Interviewer: The binder covers a mostly helical surface of an Hpt domain-containing protein from Aquimarina, where hydrophobic side chains lie among charged ones.

The target is MSISYDLEKVKELAGGDESFVEILLQTFLEEIPEDLKNMSDAVAVNDAKVAYQYAHKMKPNFQLFGIDVIDHIKRIESWANEEITFDEAKVALLVVEEKAEKAIVSLRELLNK

The starting minibinder is MRLRRKRRILRRYLRQLRREARRERNPLFDIILRVVDRLLNADPDNEDEEEEYIELAEFLIWMVMRYFRMRRMLRRFERFFRDDQ

A model of the two together, with the target as the first chain:
């Protein structure tokens, strides 16, 4: 029912252990904002290899928290294999940034309650 | 091919981490390693699901080494998985 994230997968993986879910959430909030920035910087300088590295690094976090960007992350990864153009990678990046930022805000609010 | 090699290497790290977990006696460490074991022994229905499980296991192993300050093991892990791009 969440609009920007879904905790079903991460809770299922954790087997009901709330401490494990909390650690995964804290890791998300610690790593994702910087990784997004680094990926964005790589796209800005047309560095598909570095963009791939950060897209790949972030993918498990987006999967665990049910953030609807996996197809776009995979498109950014495919840019390193020349399967899409630079312009297409930029479009995918904008979608990832929009959806991830909404999730980050919501998840920070969740952690503070 | 690549996924099978990754899985084999991640199983090796899991074995090393289990040895370290016995010394640490931290319940959270044990829980994370149990999840990794489940992911690496799963029977995925297709290659996309297999890739997802492998990538999650890779992430959890990285997280364990980072948060439990296994500096030498983490550096080797990051060289292999980040430099092998």
């Amino acid at each position: 029912m969440s609009i920007s994230y879904d905790l079903e997968k991460v809770k299922e993986l954790a087997g009901g252990d709330e401490s494990f879910v909390e650690i995964l959430l804290q890791t998300f909030l610690e790593e994702i904002p910087e990784d997004l920035k680094n990926m964005s910087d790589a796209v800005a300088v047309n560095d598909a290899k570095v963009a791939y590295q950060y897209a790949h690094k972030m993918k498990p976090n987006f999967q665990l928290f049910g953030i609807d960007v996996i197809d776009h992350i995979k498109r950014i990864e495919s840019w390193a294999n020349e399967e899409i153009t630079f312009d297409e990678a930029k479009v995918a990046l904008l979608v990832v940034e929009e959806k991830a930022e909404k999730a980050i805000v919501s998840l920070r609010e969740l952690l503070n309650k | 091919m690549r996924l099978r090699r990754k899985r084999r290497i991640l199983r090796r790290y899991l074995r090393q981490l289990r040895r370290e977990a016995r010394r640490e006696r931290n319940p959270l460490f044990d829980i994370i390693l149990r999840v990794v074991d489940r992911l690496l022994n799963a029977d995925p229905d297709n290659e996309d699901e297999e890739e997802e499980y492998i990538e999650l296991a890779e992430f959890l192993i990285w997280m364990v080494m980072r948060y439990f300050r296994m500096r030498r093991m983490l550096r080797r892990f990051e060289r292999f998985f980040r430099d092998d791009q």

How do they meet?

Designer: The binder's second and third helices cover the target's L13, F20, I23, P60 and L64, with salt bridges to K9, E30, E31 and K59. All structures and binding effects here come from computation, not measurement.

Interviewer: What does the binder change M63→K do?

Designer: Predicted affinity is lower. In the third helix, M63 rests on the target's F20 and L24, and the mutant has no reliable placement. That hydrophobic patch probably tolerates a charge poorly.

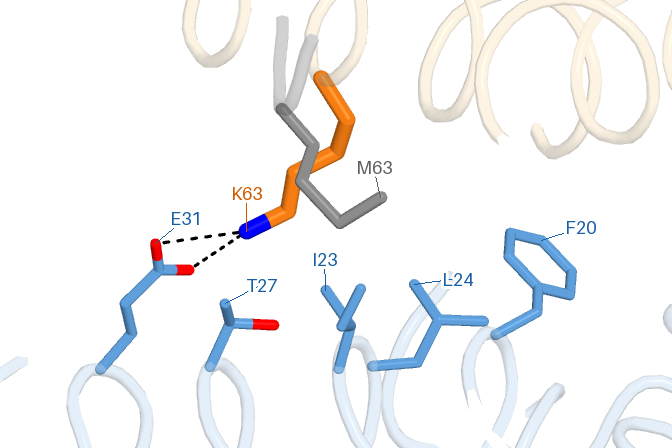
M63→K near the target's F20, I23 and L24, with the old side chain gray, the new one orange and target residues blue. In every panel, a dashed line is a polar contact in that particular model; the discussion ignores those that don't recur across predictions.

Interviewer: And Y67→A, a turn further along?

Designer: Predicted affinity falls sharply. Tyrosine lies against the target's I23, and with alanine the complex becomes uncertain. A methyl group may be too short here.

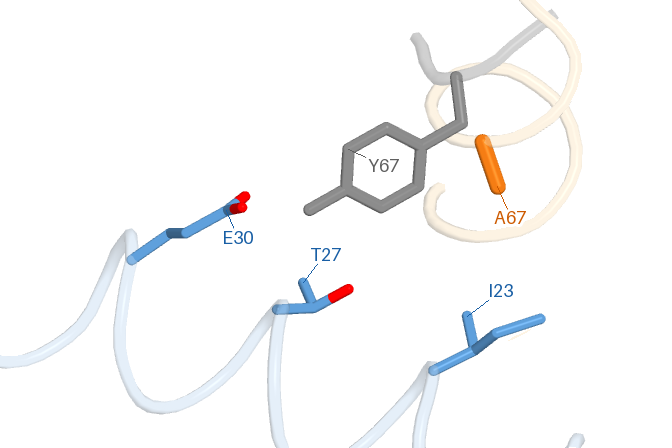
Y67→A beside the target's I23, T27 and E30.

Interviewer: What about D83→G, in the binder's tail?

Designer: Predicted affinity is much higher, making this the running best. Aspartate has no lasting contact, whereas glycine's backbone hydrogen-bonds to the target's Q53, perhaps because the tail bends more freely. The binder's F59 also reaches the target's L24.

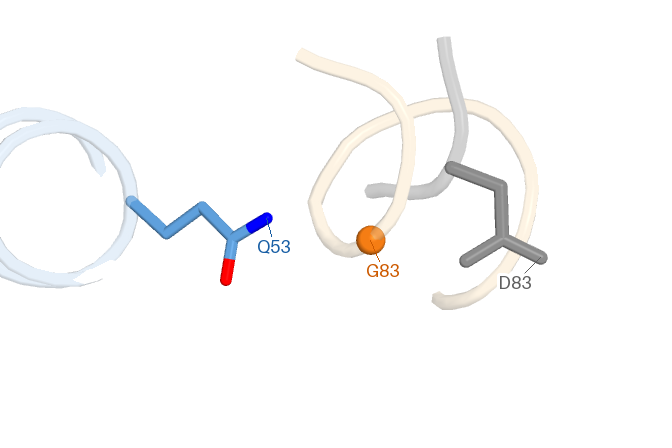
D83→G with the target's Q53.

Interviewer: How does E55→N fare on that background?

Designer: It has far lower predicted affinity. The third-helix glutamate leans on the target's H56 and forms a salt bridge with K59. Asparagine, shorter and neutral, only grazes them, and the binder's I31 leaves the target's F20.

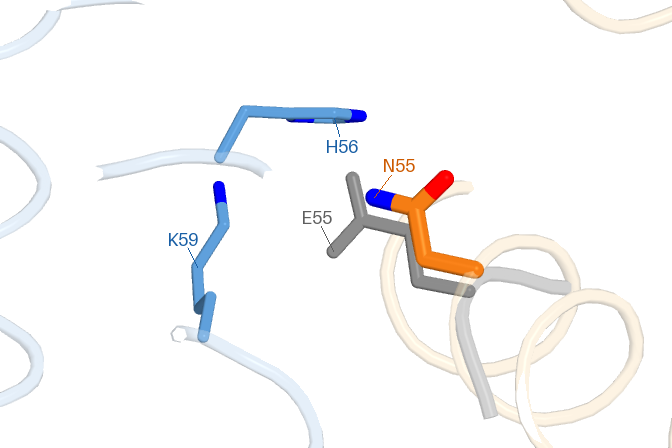
E55→N beside the target's H56 and K59.

Interviewer: And M63→W?

Designer: Predicted affinity drops. Methionine now touches the target's F20, I23 and L24. Tryptophan hydrogen-bonds to T27 but gives up F20, and the binder's V35, F59 and L60 each lose some packing. The rigid ring may crowd the interface.

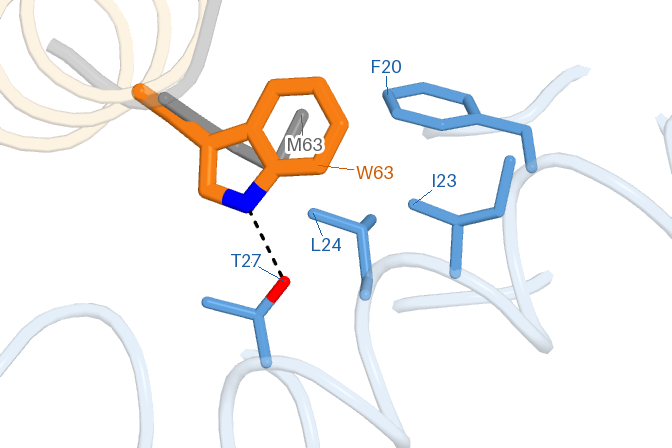
M63→W among the target's F20, I23, L24 and T27.

Interviewer: What happens with Y67→E?

Designer: This mutant becomes the running best, with far higher predicted affinity. Glutamate, unlike alanine, may be long enough to replace tyrosine against the target's I23, but keeping that contact doesn't explain the gain. Elsewhere, the binder's L60 leaves the target's L13, and the binder's R82 no longer sits close to the like-charged target K57, possibly easing repulsion.

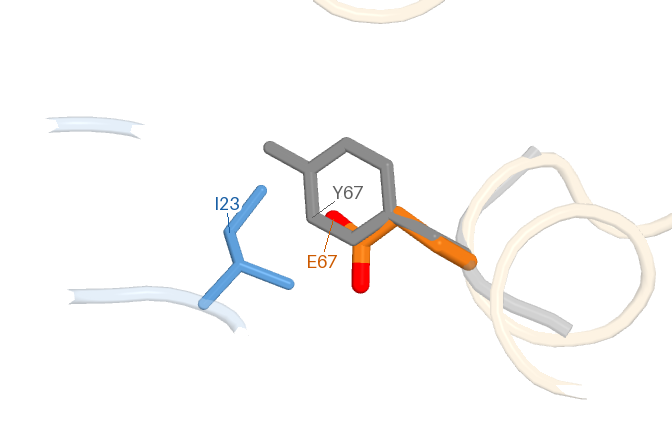
Y67→E next to the target's I23.

Interviewer: How about L28→F + R38→Q + L60→I?

Designer: Together they lower predicted affinity greatly. In the second helix, L28 covers the target's S19, F20 and I23, while phenylalanine keeps only S19. Glutamine loses R38's faint touch on L13, and position 60 moves from F20 to L13. Uncovering F20 is a plausible cause, though no change is isolated.

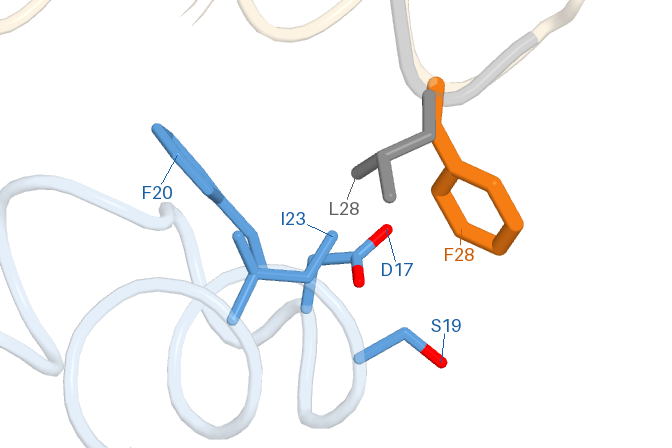
L28→F near the target's D17, S19, F20 and I23.

Interviewer: And R66→K + R82→W + D84→M?

Designer: Predicted affinity is higher, and the whole set enters the running best. Lysine preserves arginine's salt bridges to the target's E30 and E31. In the fourth helix, tryptophan covers H56 as well as K57, which arginine already touches. Methionine replaces an unengaged tail aspartate and lies on Q53, Y54 and K57. Uncharged bulk plausibly suits those rings and the lysine's hydrocarbon stem, but the credit can't be divided.

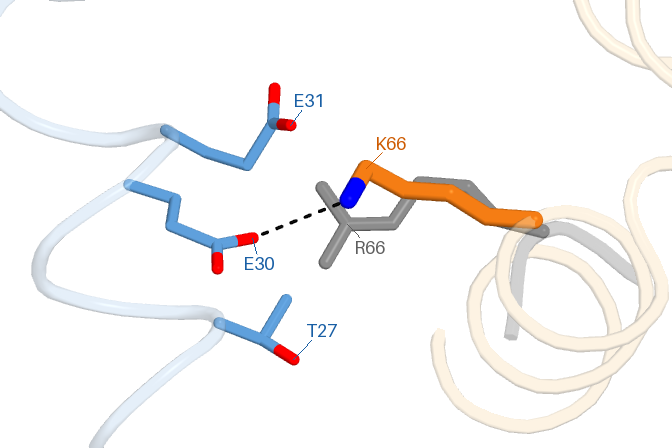
R66→K with the target's T27, E30 and E31.

Interviewer: What comes of I9→G + I31→N + W62→Y?

Designer: Predicted affinity is about the same, so the running best stays. Position 9, in the first helix, has no stable contact either way. Position 31 trades packing on the target's F20 for a hydrogen bond to D17. Tyrosine keeps tryptophan's packing on E31 and K57 and hydrogen-bonds to them. Gains and losses may cancel.

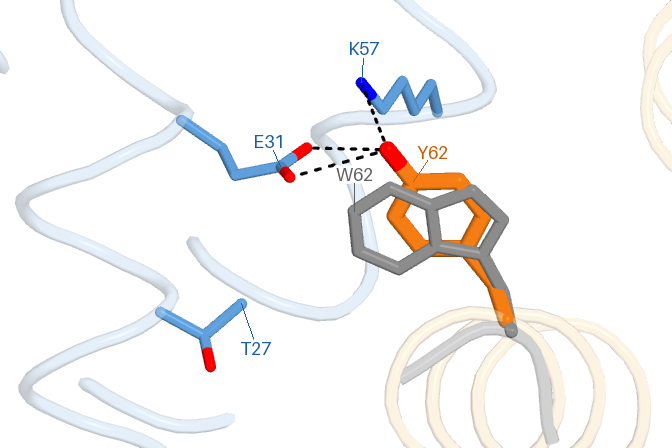
W62→Y beside the target's T27, E31 and K57.

Interviewer: And E24→I?

Designer: There is little change in predicted affinity, and it isn't kept. Neither side chain at this first-helix position steadily touches the target.

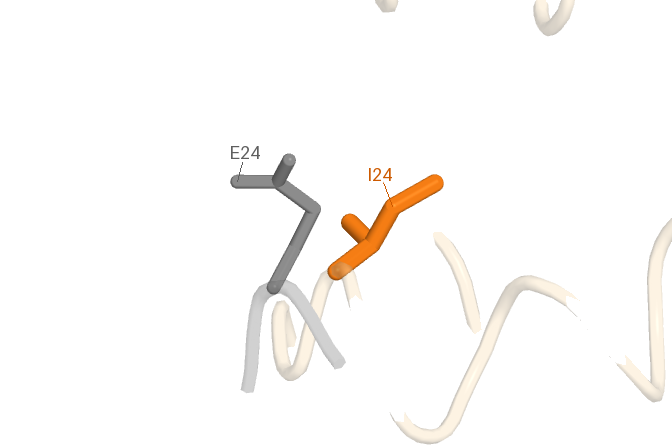
E24→I, with no target residue close enough to draw.

Interviewer: What does E55→N + F59→H + M63→I give?

Designer: Roughly unchanged predicted affinity, leaving the running best in place. Asparagine again loses the salt bridge to the target's K59. Histidine keeps P60 and hydrogen-bonds to N61, while isoleucine retains T27 but not I23 or L24. The binder's K66 also parts from the target's E30. The contacts don't explain why E55→N is tolerated here when it is so costly alone on the earlier background.

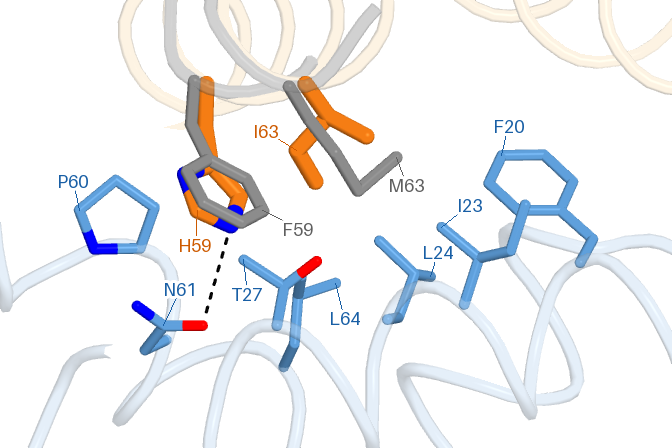
F59→H + M63→I amid the target's F20, I23, L24, T27, P60 and N61.

Interviewer: And F59→R?

Designer: Predicted affinity is much lower. Phenylalanine nestles against the target's T27, P60 and N61, whereas the arginine mutant finds no dependable binding arrangement. A long, charged chain probably fits this site badly.

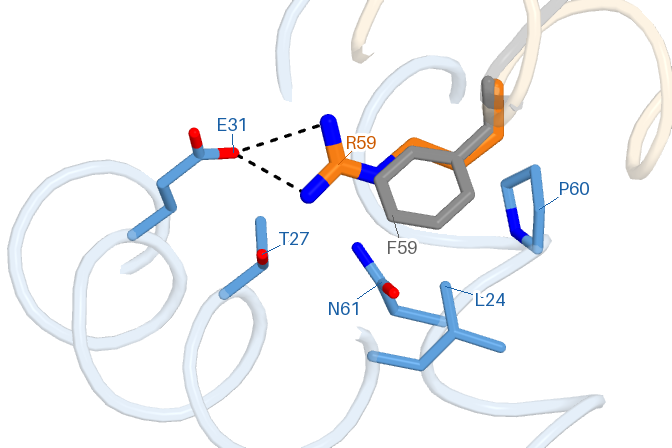
F59→R near the target's T27, P60 and N61.

Interviewer: What about F59→H alone?

Designer: Predicted affinity hardly moves, and phenylalanine stays. Histidine loses the target's T27 but still rests on P60 and hydrogen-bonds to N61. A flat ring, even a polar one, seems sufficient.

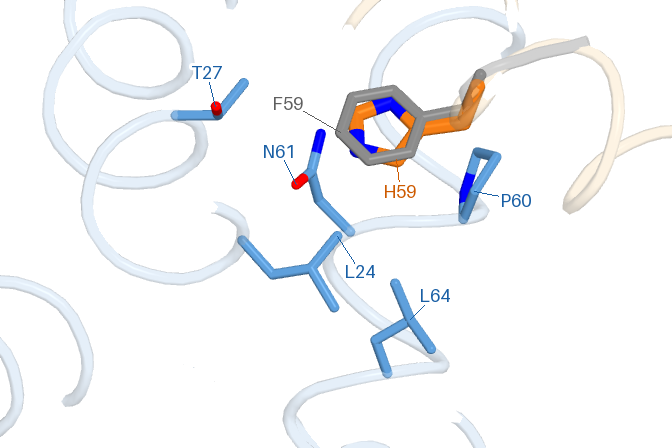
F59→H near the target's T27, P60 and N61.

Interviewer: How does K6→L + E58→L + W62→N do?

Designer: Predicted affinity drops steeply. In the running best, K6 grazes the target's H56, E58 hydrogen-bonds to it, and W62 covers E31 and K57. The mutant can't be placed with confidence. Losing the hydrogen bond or the aromatic ring could be responsible.

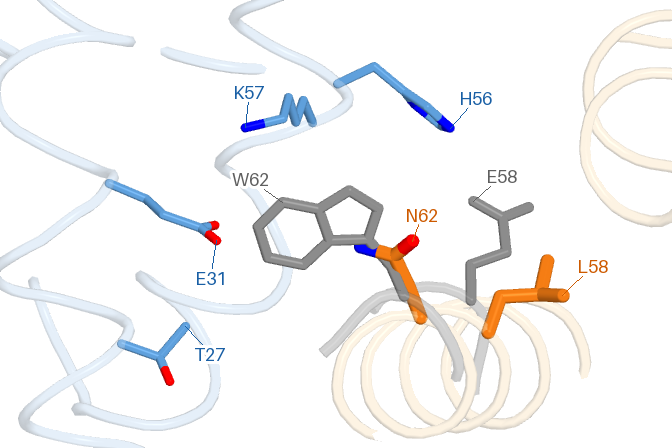
W62→N + E58→L by the target's E31, H56 and K57.

Interviewer: And L28→I + E58→R + G83→A?

Designer: The result is far lower predicted affinity. Isoleucine keeps the target's I23 but loses S19 and F20. Arginine forfeits the H56 hydrogen bond and brings positive charge near K57, and alanine loses the backbone bond to Q53. Packing shifts elsewhere too, so no single cause stands out.

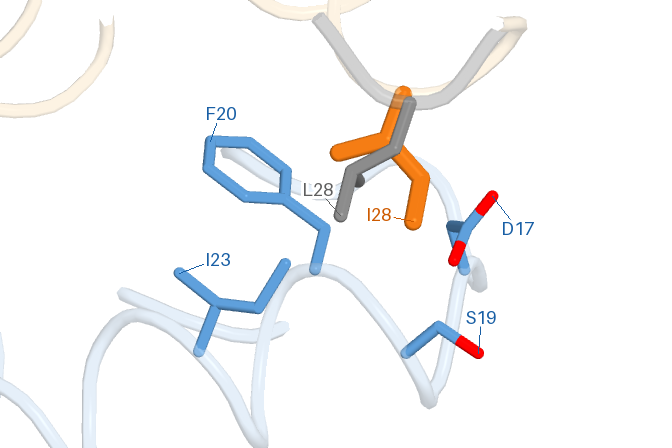
L28→I near the target's D17, S19, F20 and I23.

Interviewer: What about F29→R + E67→I + F81→W?

Designer: Predicted affinity is lower. Position 29 loses the target's I23, position 67 barely reaches it, and position 81 loses a faint touch on H56. The binder's L28 and I32 also leave the target's F20. New hydrogen bonds from the binder's R38 to the target backbone at E12 and L13 apparently don't compensate.

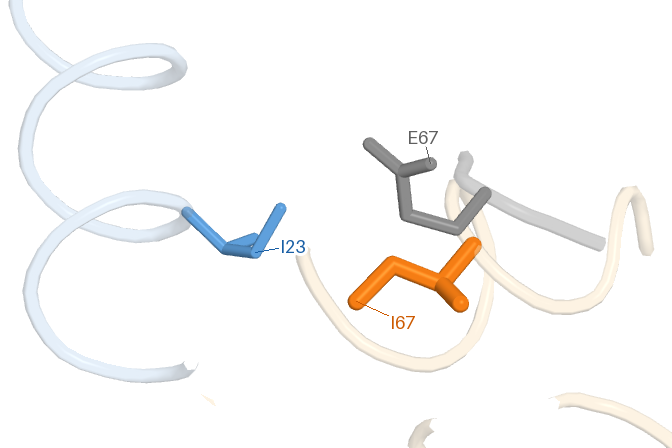
E67→I beside the target's I23.

Interviewer: Which design is best overall?

Designer: The one carrying R66→K + Y67→E + R82→W + D83→G + D84→M, with a confidently modelled interface and far higher predicted affinity than the start.

Its sequence is MRLRRKRRILRRYLRQLRREARRERNPLFDIILRVVDRLLNADPDNEDEEEEYIELAEFLIWMVMKEFRMRRMLRRFERFFWGMQ

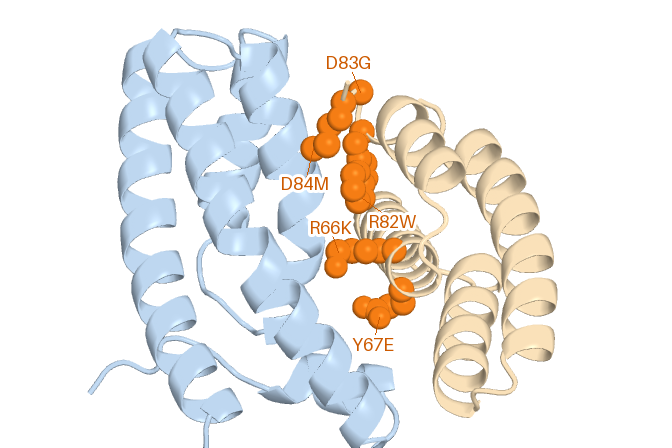
The final complex, target pale blue and binder pale orange, with side chains that differ from the start as orange spheres.

Interviewer: So what does this target want from a binder?

Designer: The predictions favor hydrophobic cover for its L13, F20, I23 and L24, supplied by the binder's L28, F29, I32, V35, L56, L60 and a flexible M63. They favor a ring at 59 against the target's P60, probably an aromatic at 62, and glutamate at 67. Around that core, the binder's E52, E55 and E58 meet the target's K9, K59 and H56, and a positive residue at 66 meets E30 and E31. Near the target's Q53 to K57, they favor glycine at 83, probably flanked by large uncharged side chains.

They disfavor lysine or tryptophan at 63, arginine at 59, alanine at 67 and E55→N alone. Less certainly, since these changes come in groups, they argue against disturbing L28 or E58.